User: What surface does this antibody Fv cover on its target, an XRE family DNA-binding transcriptional regulator from Bacillales?

Target, possibly a single domain: MVEMDNVLLICNLRELLSRKNISANKLSHDINERRSTINDLINNKQMDKRQIPARLIAKICIYLDVSPSDLFEIGYNIEKMKNITD

Starting Fv: VH: QVQLQQSGPRLVRPSQTLSLTCAISGDSVSNFIFRWSWIRQSPSRGLEWLGRTRYFSRWKNKYAVSVESRITVNPDTSRNQFTLQLNSVTPEDTALYYCARLLLITGGSFLIFYWGQGTLVTVSS VL: QSALTQPASVSGSPGQSITISCTGTSSNIGEGDYVHWYQQHPDKAPKVLLYEDSKRASGVSSRFSGSKSGNTASLTISGLQAEDQADYHCQSGDDGNRLVFGGGTKLTVL

Here is the predicted structure of the unmutated complex.
């Protein structure tokens, strides 16, 4: 069993943009969000600490015509998971 | 302790279907944290990821582009196992086949700590 | 053909340091994808050596280190020992949520 302190959200934005042939720049422009905000999601930067605004999630989902469940997956921080690496 | 035990035939004729089974102990194939995957290894191509299955609300599969027209990975919750089916094989499918448990980790990448023992499958007449 | 390029072989003498390169493209390593390294001894399955570019798996000696710059990741083994003789594989993802591997590097300890 995995401890809850080890779970984190993983964003699938990179794969979704690739599948739909949309650049990060076009997304950020069209939904009026900063490029750095979009790039951080694409690169899953600091997802163990990141707070993602609900409105940002909604704008991305509407723009890409996907559900929130397509945008996110559950992942793990293995530095805190002793029994998986053994 | 998690263990992955492979079974299946080691010789397959060209044009037939290669079928392998991976039995899981110490975990559940429906554990939504992990993905259950097949990987093969040959001298000419090295390690090659083929595909995975995963349960999260429903079963979802992903396959390598090179084999996606011929491959199916099927979970079996009643027997706690998953299978590889690769259709229309040729001698180029000769390889050492591994099953594996994938973990999605920080940064959105996959990492593999648990592998089956490997099954050398030869495709020849 | 591998999405990630590794040298086919590398050799070194006990006590020396060696480096194995893994070069990808702007669509995998260059996009900021993490690189993982596996060590594989003969007749054994690969095992995780390094993950997330440079982090060591449990029980892995500090003689193993990793780095990444641009499209290239590097595995360095210092204080080379006979038991380090093995195949080494790099792995990353791609923009389609798939796994890609290097072709593998055979390390010979002379």
């Amino acid at each position: 069993m995995v401890e809850m302190d080890n779970v984190l959200l993983i964003c699938n934005l990179r794969e979704l943009l690739s599948r739909k042939n949309i650049s990060a720049n076009k997304l950020s422009h069209d939904i009026n969000e900063r490029r750095s905000t979009i790039n951080d999601l694409i690169n899953n930067k600091q997802m163990d600490k990141r707070q993602i605004p609900a409105r940002l999630i909604a704008k991305i989902c509407i723009y890409l015509d996907v559900s929130p469940s397509d945008l996110f997956e559950i992942g793990y921080n293995i530095e805190k998971m002793k029994n998986i690496t053994d | 302790q998690v263990q992955l035990q492979q079974s299946g035939p080691r010789l397959v004729r060209p044009s037939q279907t290669l079928s392998l089974t991976c039995a899981i102990s110490g975990d559940s194939v429906s554990n939504f944290i992990f993905r259950w995957s097949w990987i093969r290894q040959s001298p000419s191509r090295g390690l090659e990821w083929l595909g995975r299955t995963r349960y999260f609300s429903r079963w979802k599969n992903k396959y390598a582009v090179s084999v996606e027209s011929r491959i199916t990975v099927n979970p079996d919750t009643s027997r706690n196992q998953f299978t590889l089916q690769l259709n229309s094989v040729t001698p180029e499918d000769t390889a050492l086949y591994y099953c594996a448990r994938l973990l999605l980790i920080t940064g959105g990448s996959f990492l593999i700590f648990y592998w089956g023992q490997g099954t050398l499958v030869t495709v020849s007449s | 053909q591998s999405a990630l390029t590794q040298p086919a072989s590398v050799s070194g003498s006990p006590g020396q340091s060696i480096t194995i390169s893994c070069t990808g493209t702007s669509s995998n390593i260059g996009e900021g994808d993490y690189v993982h390294w596996y060590q594989q001894h003969p007749d054994k399955a690969p095992k995780v050596l390094l993950y997330e570019d440079s982090k060591r798996a449990s029980g892995v000696s500090s003689r193993f280190s990793g780095s990444k710059s641009g499209n290239t990741a590097s595995l360095t083994i210092s204080g080379l020992q006979a038991e380090d003789q093995a195949d080494y594989h790099c792995q990353s993802g791609d923009d389609g949520n798939r796994l890609v591997f290097g072709g593998g590097t055979k390390l010979t300890v002379l």

Model: It covers strands carrying target I10 and E73 to Y76, the stretch from I78 to D86, and a polar patch around R14, E15 and N43. I call binder residues heavy or light, numbering sequentially along each chain. Every structure and outcome here is predicted, with no binding measurements involved.

User: Heavy G107 in CDR-H3 grazes target I10, N43 and N44. Would the G107A variant outcompete the start?

Model: No, it is predicted to lose badly, and no reliable pose emerges. Such faint contacts leave the cause unclear. The start remains the current lead.

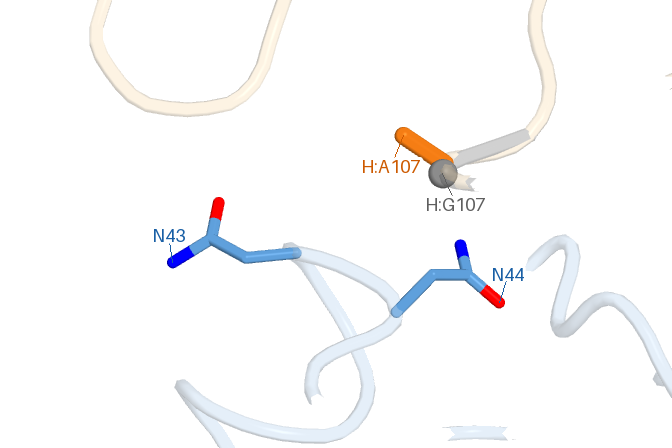
Heavy G107A, with the old residue gray, the new one orange, and target N43 and N44 blue. Each close-up shows one of several predicted models, with close polar atoms joined by dashes; some don't hold up in repeat predictions, and the text doesn't count them.

User: Light Y51, in the framework, rests against target I78 and E79. How does Y51W affect recognition?

Model: Predicted recognition suffers greatly, with no trustworthy placement of the binder. Tryptophan may be too bulky here.

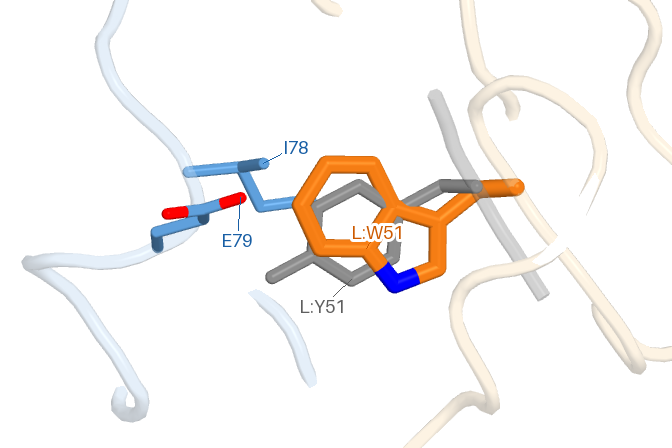
Light Y51W beside target I78 and E79.

User: Heavy I33 in CDR-H1 contacts target V2 and Y76. Is heavy I33P+G107I, which also replaces that grazing glycine, harmful or helpful?

Model: Very harmful, the prediction suggests, and the pose is uncertain. Proline might distort the loop, but neither swap can be blamed separately.

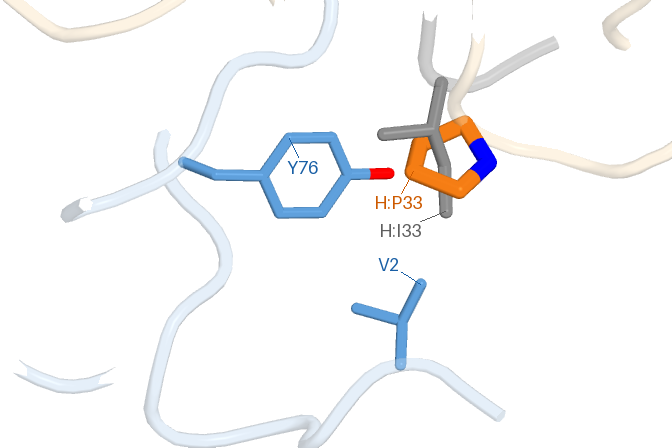
Heavy I33P beside target V2 and Y76.

User: Light S58 in CDR-L2 hydrogen-bonds to target D86. Does the S58A variant lose affinity?

Model: No, predicted affinity is preserved. Alanine only brushes target T85 and D86, so the bond seems dispensable. The current lead keeps serine.

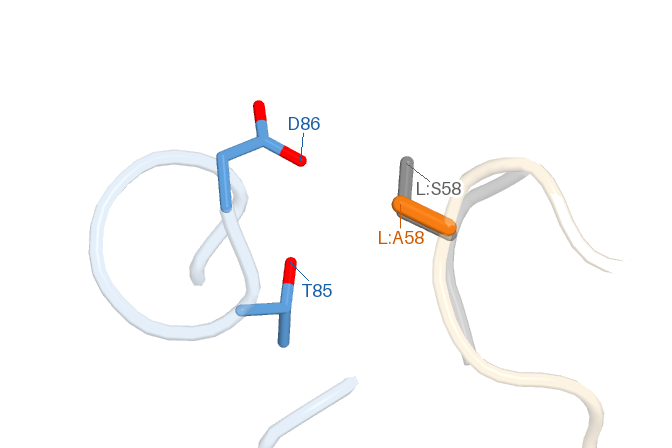
Light S58A near target T85 and D86.

User: Heavy F113 in CDR-H3 lies against target I78, I84 and T85. Hypothetically, would F113L make binding worse or better?

Model: Better, as modelled, and this becomes the current lead. Leucine keeps only target I84, while light V48 gains contact with target T85. Heavy F34 loses target I84, and light E31 loses its backbone bond to target R14. Perhaps the smaller side chain lets the target's tail settle more comfortably.

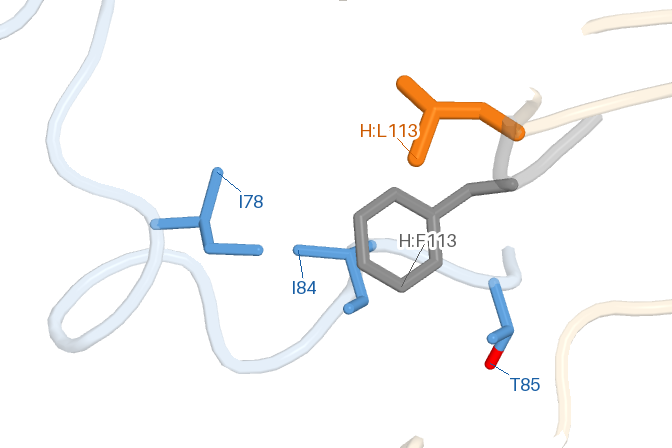
Heavy F113L with target I78, I84 and T85.

User: Heavy L104 in CDR-H3 nestles against target I10 and G75 and bonds backbone to backbone with Y76. Would L104G outcompete the current lead?

Model: No, it is expected to lose heavily. Glycine keeps the backbone bond but gives up the packing, and heavy T106 loses its own bond to target Y76. Leucine's nonpolar bulk probably anchors the loop on these strands.

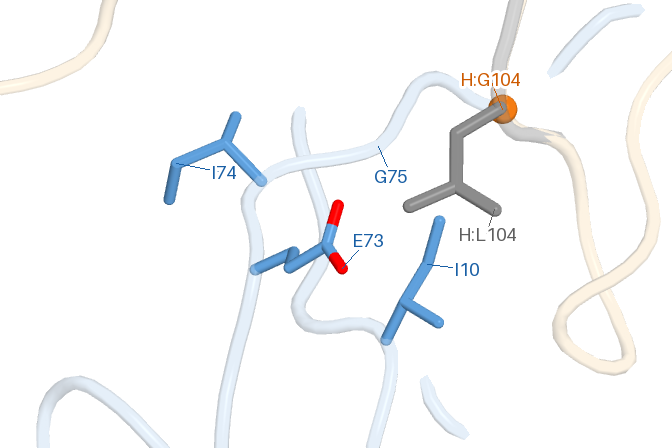
Heavy L104G with target I10, E73, I74 and G75.

User: Heavy K60 in CDR-H2 just reaches target S69. What does K60R do to recognition?

Model: Modelled recognition looks essentially the same, and lysine stays. Arginine finds no lasting partner, suggesting a peripheral position.

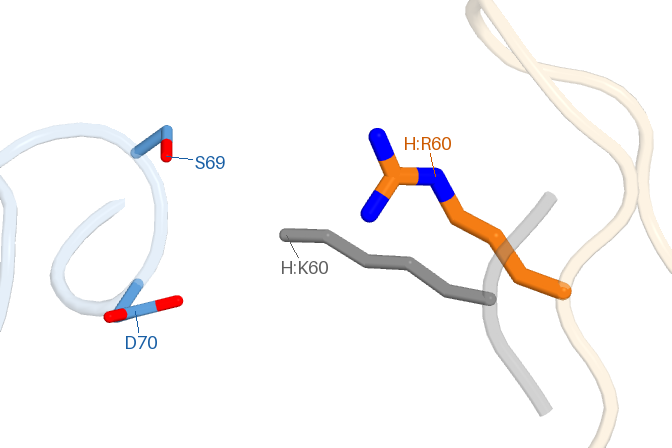
Heavy K60R near target S69 and D70.

User: Light G93 in CDR-L3 has no consistent contact with the target. Is G93R harmful or helpful?

Model: Helpful, by prediction, making it the current lead. The arginine sits near target R14, where like charges should repel. However, light E31 regains its backbone bond to target R14 and meets N43, while light E52 no longer sits close to the similarly charged target E79. The benefit may be indirect, through loop shape.

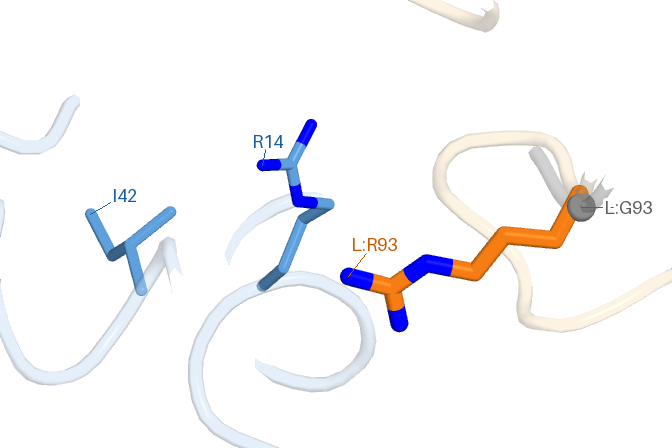
Light G93R near target R14 and I42.

User: Heavy F32 in CDR-H1 skims target Y76, and heavy G107 skims target I10 and N44. Does F32S+G107R lose affinity?

Model: No, it gains predicted affinity, and both swaps join the current lead. Serine has no stable contact, and arginine only brushes target I10, N43 and N44. Elsewhere, heavy L103 meets target M81, and light S27 and N97 hydrogen-bond to target R14 and N12 respectively. These gains may outweigh losing heavy R54's salt bridge to target E73 and light E31's backbone bond. Neither swap earns the credit alone.

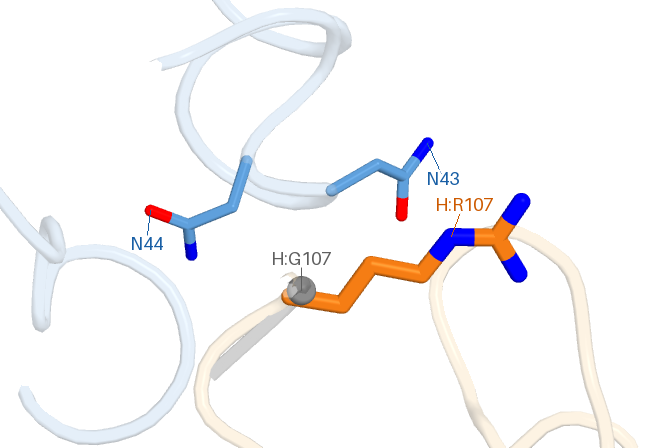
Heavy G107R beside target N43 and N44.

User: Heavy L113 leans on target I84. Would going back with L113F make binding worse or better?

Model: Worse, as computed, so leucine stays. Phenylalanine contacts target I78 and T85 instead, and light S58 loses its bonds to target T85 and D86. Again, leucine seems to fit the tail better.

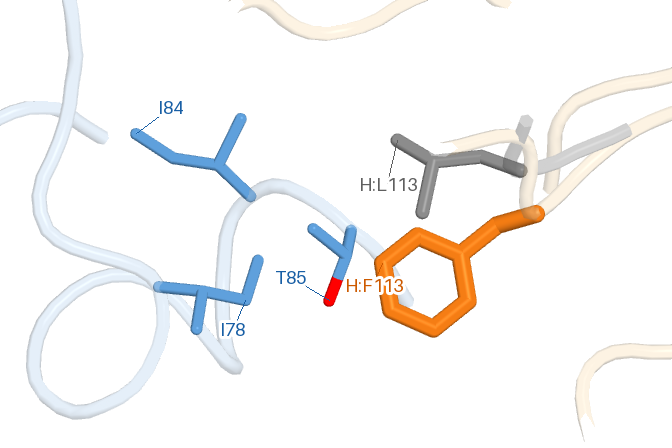
Heavy L113F with target I78, I84 and T85.

User: Light R93 sits near the positive target R14. Would R93G outcompete the current lead?

Model: No, it is predicted to lose. Glycine makes no steady contact, and target R14 loses its salt bridge with light D33 and its bond to light S27. Light E31 also leaves target N43. Arginine plausibly helps position the neighbouring CDR-L1, and it stays.

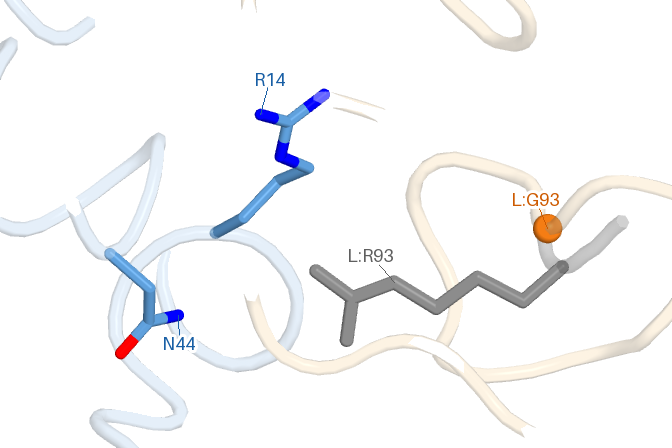
Light R93G near target R14 and N44.

User: Light N97 in CDR-L3 hydrogen-bonds to target N12 and E15 and presses against the latter. Could you explain the effect of N97S on recognition?

Model: Predicted recognition is essentially unchanged. Serine keeps the bond to target E15, which may be enough. Asparagine is retained.

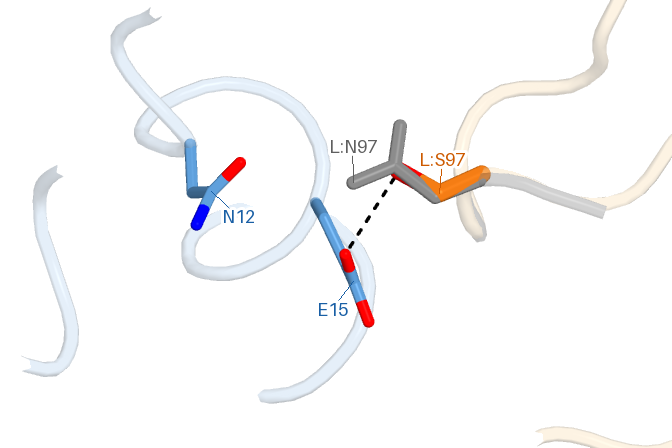
Light N97S with target N12 and E15.

User: Light G32 in CDR-L1 has only glancing contact with target R14 and N43. Is G32S harmful or helpful?

Model: Neither, as modelled, so glycine stays. Serine settles against target N43 while light E31 loses that contact, possibly an even trade.

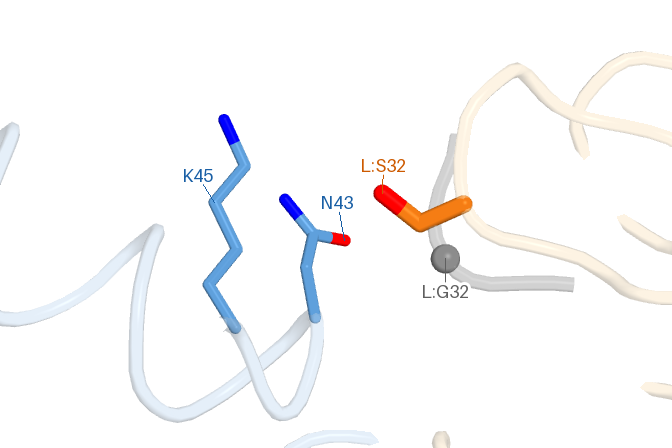
Light G32S near target N43 and K45.

User: Heavy R107 brushes target I10, N43 and N44. Does the R107L variant lose affinity?

Model: No, computed affinity holds, and the current lead keeps arginine. Leucine makes the same faint contacts, so the charge seems unnecessary. With two large residues tolerated, simple crowding cannot explain alanine's earlier loss. The intervening swaps may have changed what this position accepts.

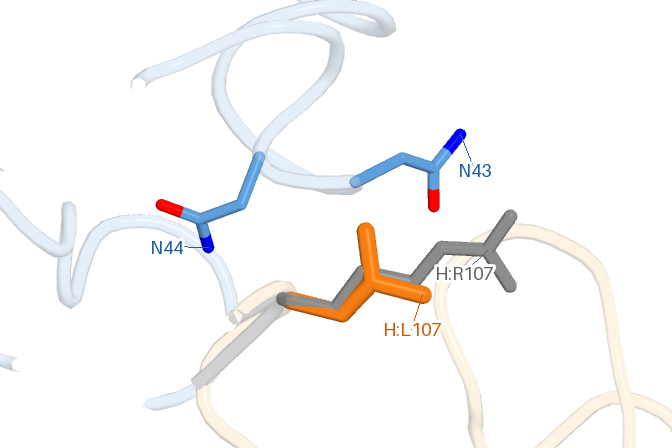
Heavy R107L beside target N43 and N44.

User: Heavy L104 now covers target I10, E73 and G75 and bonds to Y76, while light Y51 contacts target I78 and T85. Would heavy L104D + light Y51M bind worse or better?

Model: Far worse, by prediction, with no dependable pose. Aspartate would bring negative charge beside the nonpolar target I10 and acidic E73, and methionine removes an aromatic ring. Either or both could be responsible.

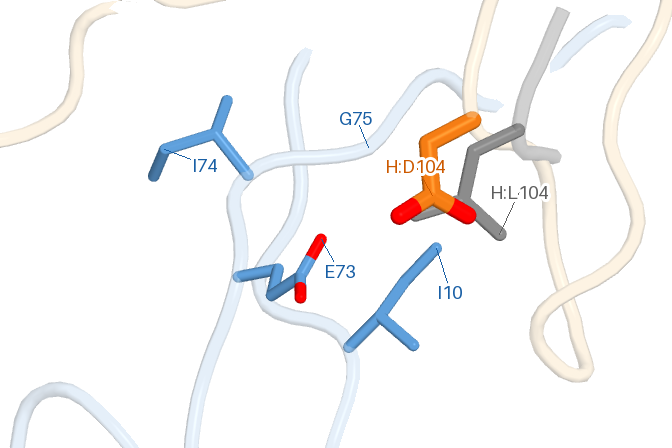
Heavy L104D with target I10, E73, I74 and G75.

User: Light S58 has a backbone bond to target T85, and both touches and hydrogen-bonds to D86. Would S58K outcompete the current lead?

Model: Plausibly not; they are predicted to be evenly matched, and serine stays. Lysine keeps the backbone bond, forms a salt bridge with target D86 and bonds to N83, while light E31 loses target N43. Polar contacts at a chain end may add little because water competes for them.

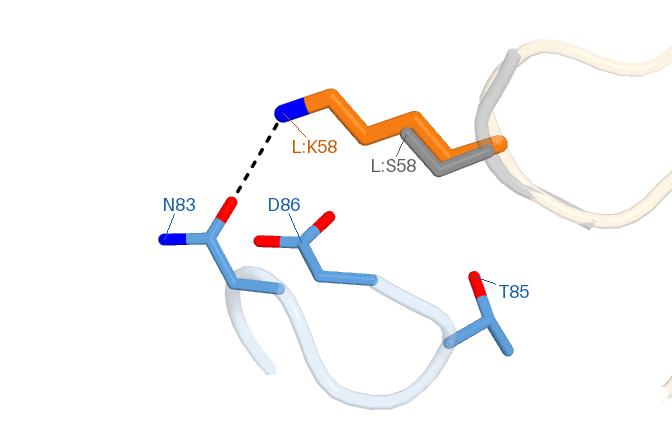
Light S58K with target N83, T85 and D86.

User: Heavy L103 in CDR-H3 sits against target Y76 and M81, and light E31 in CDR-L1 against target N43. How does heavy L103Y + light E31R affect recognition?

Model: Modelled recognition suffers greatly. Tyrosine keeps target M81 but trades Y76 for I78, and the new arginine presses on target R14. Heavy F34 and light S58 lose contacts with the target's tail. Added bulk and charge repulsion are both plausible causes, and this pair cannot separate them.

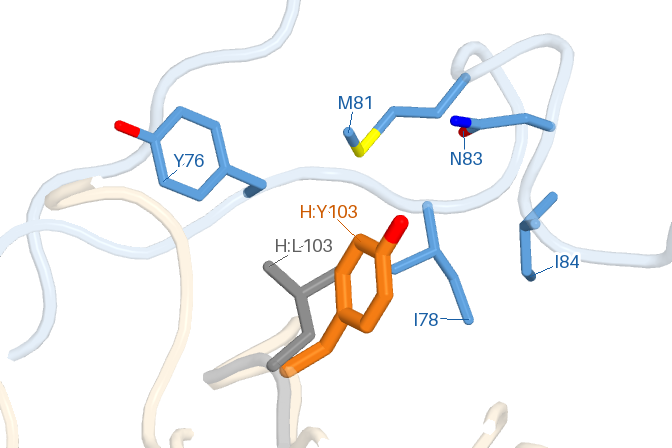
Heavy L103Y among target Y76, I78, M81, N83 and I84.

User: Which design is best overall?

Model: The current lead, heavy F32S+G107R+F113L with light G93R, is predicted to bind far better than the start, with a confidently modelled interface.

Its sequence: VH: QVQLQQSGPRLVRPSQTLSLTCAISGDSVSNSIFRWSWIRQSPSRGLEWLGRTRYFSRWKNKYAVSVESRITVNPDTSRNQFTLQLNSVTPEDTALYYCARLLLITRGSFLILYWGQGTLVTVSS VL: QSALTQPASVSGSPGQSITISCTGTSSNIGEGDYVHWYQQHPDKAPKVLLYEDSKRASGVSSRFSGSKSGNTASLTISGLQAEDQADYHCQSRDDGNRLVFGGGTKLTVL

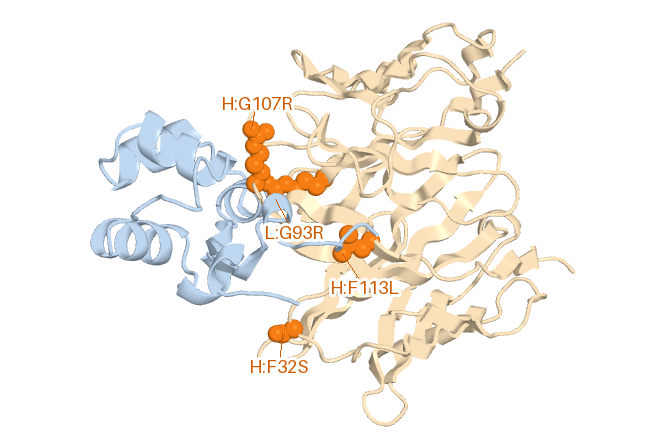
The whole complex, with the target pale blue, the binder pale orange and side chains that differ from the start as orange spheres.

User: What does this target want from a binder?

Model: The predictions favor a nonpolar core of moderate size: leucine at heavy 104 over target I10 and G75, and leucine rather than phenylalanine at heavy 113 against target I84. They favor tyrosine over tryptophan at light 51, beside target I78. Heavy I33 and L103 both contact target Y76 and look worth keeping, though each is changed only alongside another swap.

Around that core, the best design pairs opposite charges: light D33 and D95 with target R14, heavy R35 with target E73, heavy K62 with target E15, and light K55 with target E79. Arginine is favored over glycine at light 93, apparently for supporting its neighbours. Light 32, 58 and 97 and heavy 60 tolerate the swaps tried, while heavy 107 seems to depend on its surroundings.

The predictions argue against stripping the side chain from heavy 104 or enlarging light 51 and, less certainly, against an acid at heavy 104 or a positive charge at light 31.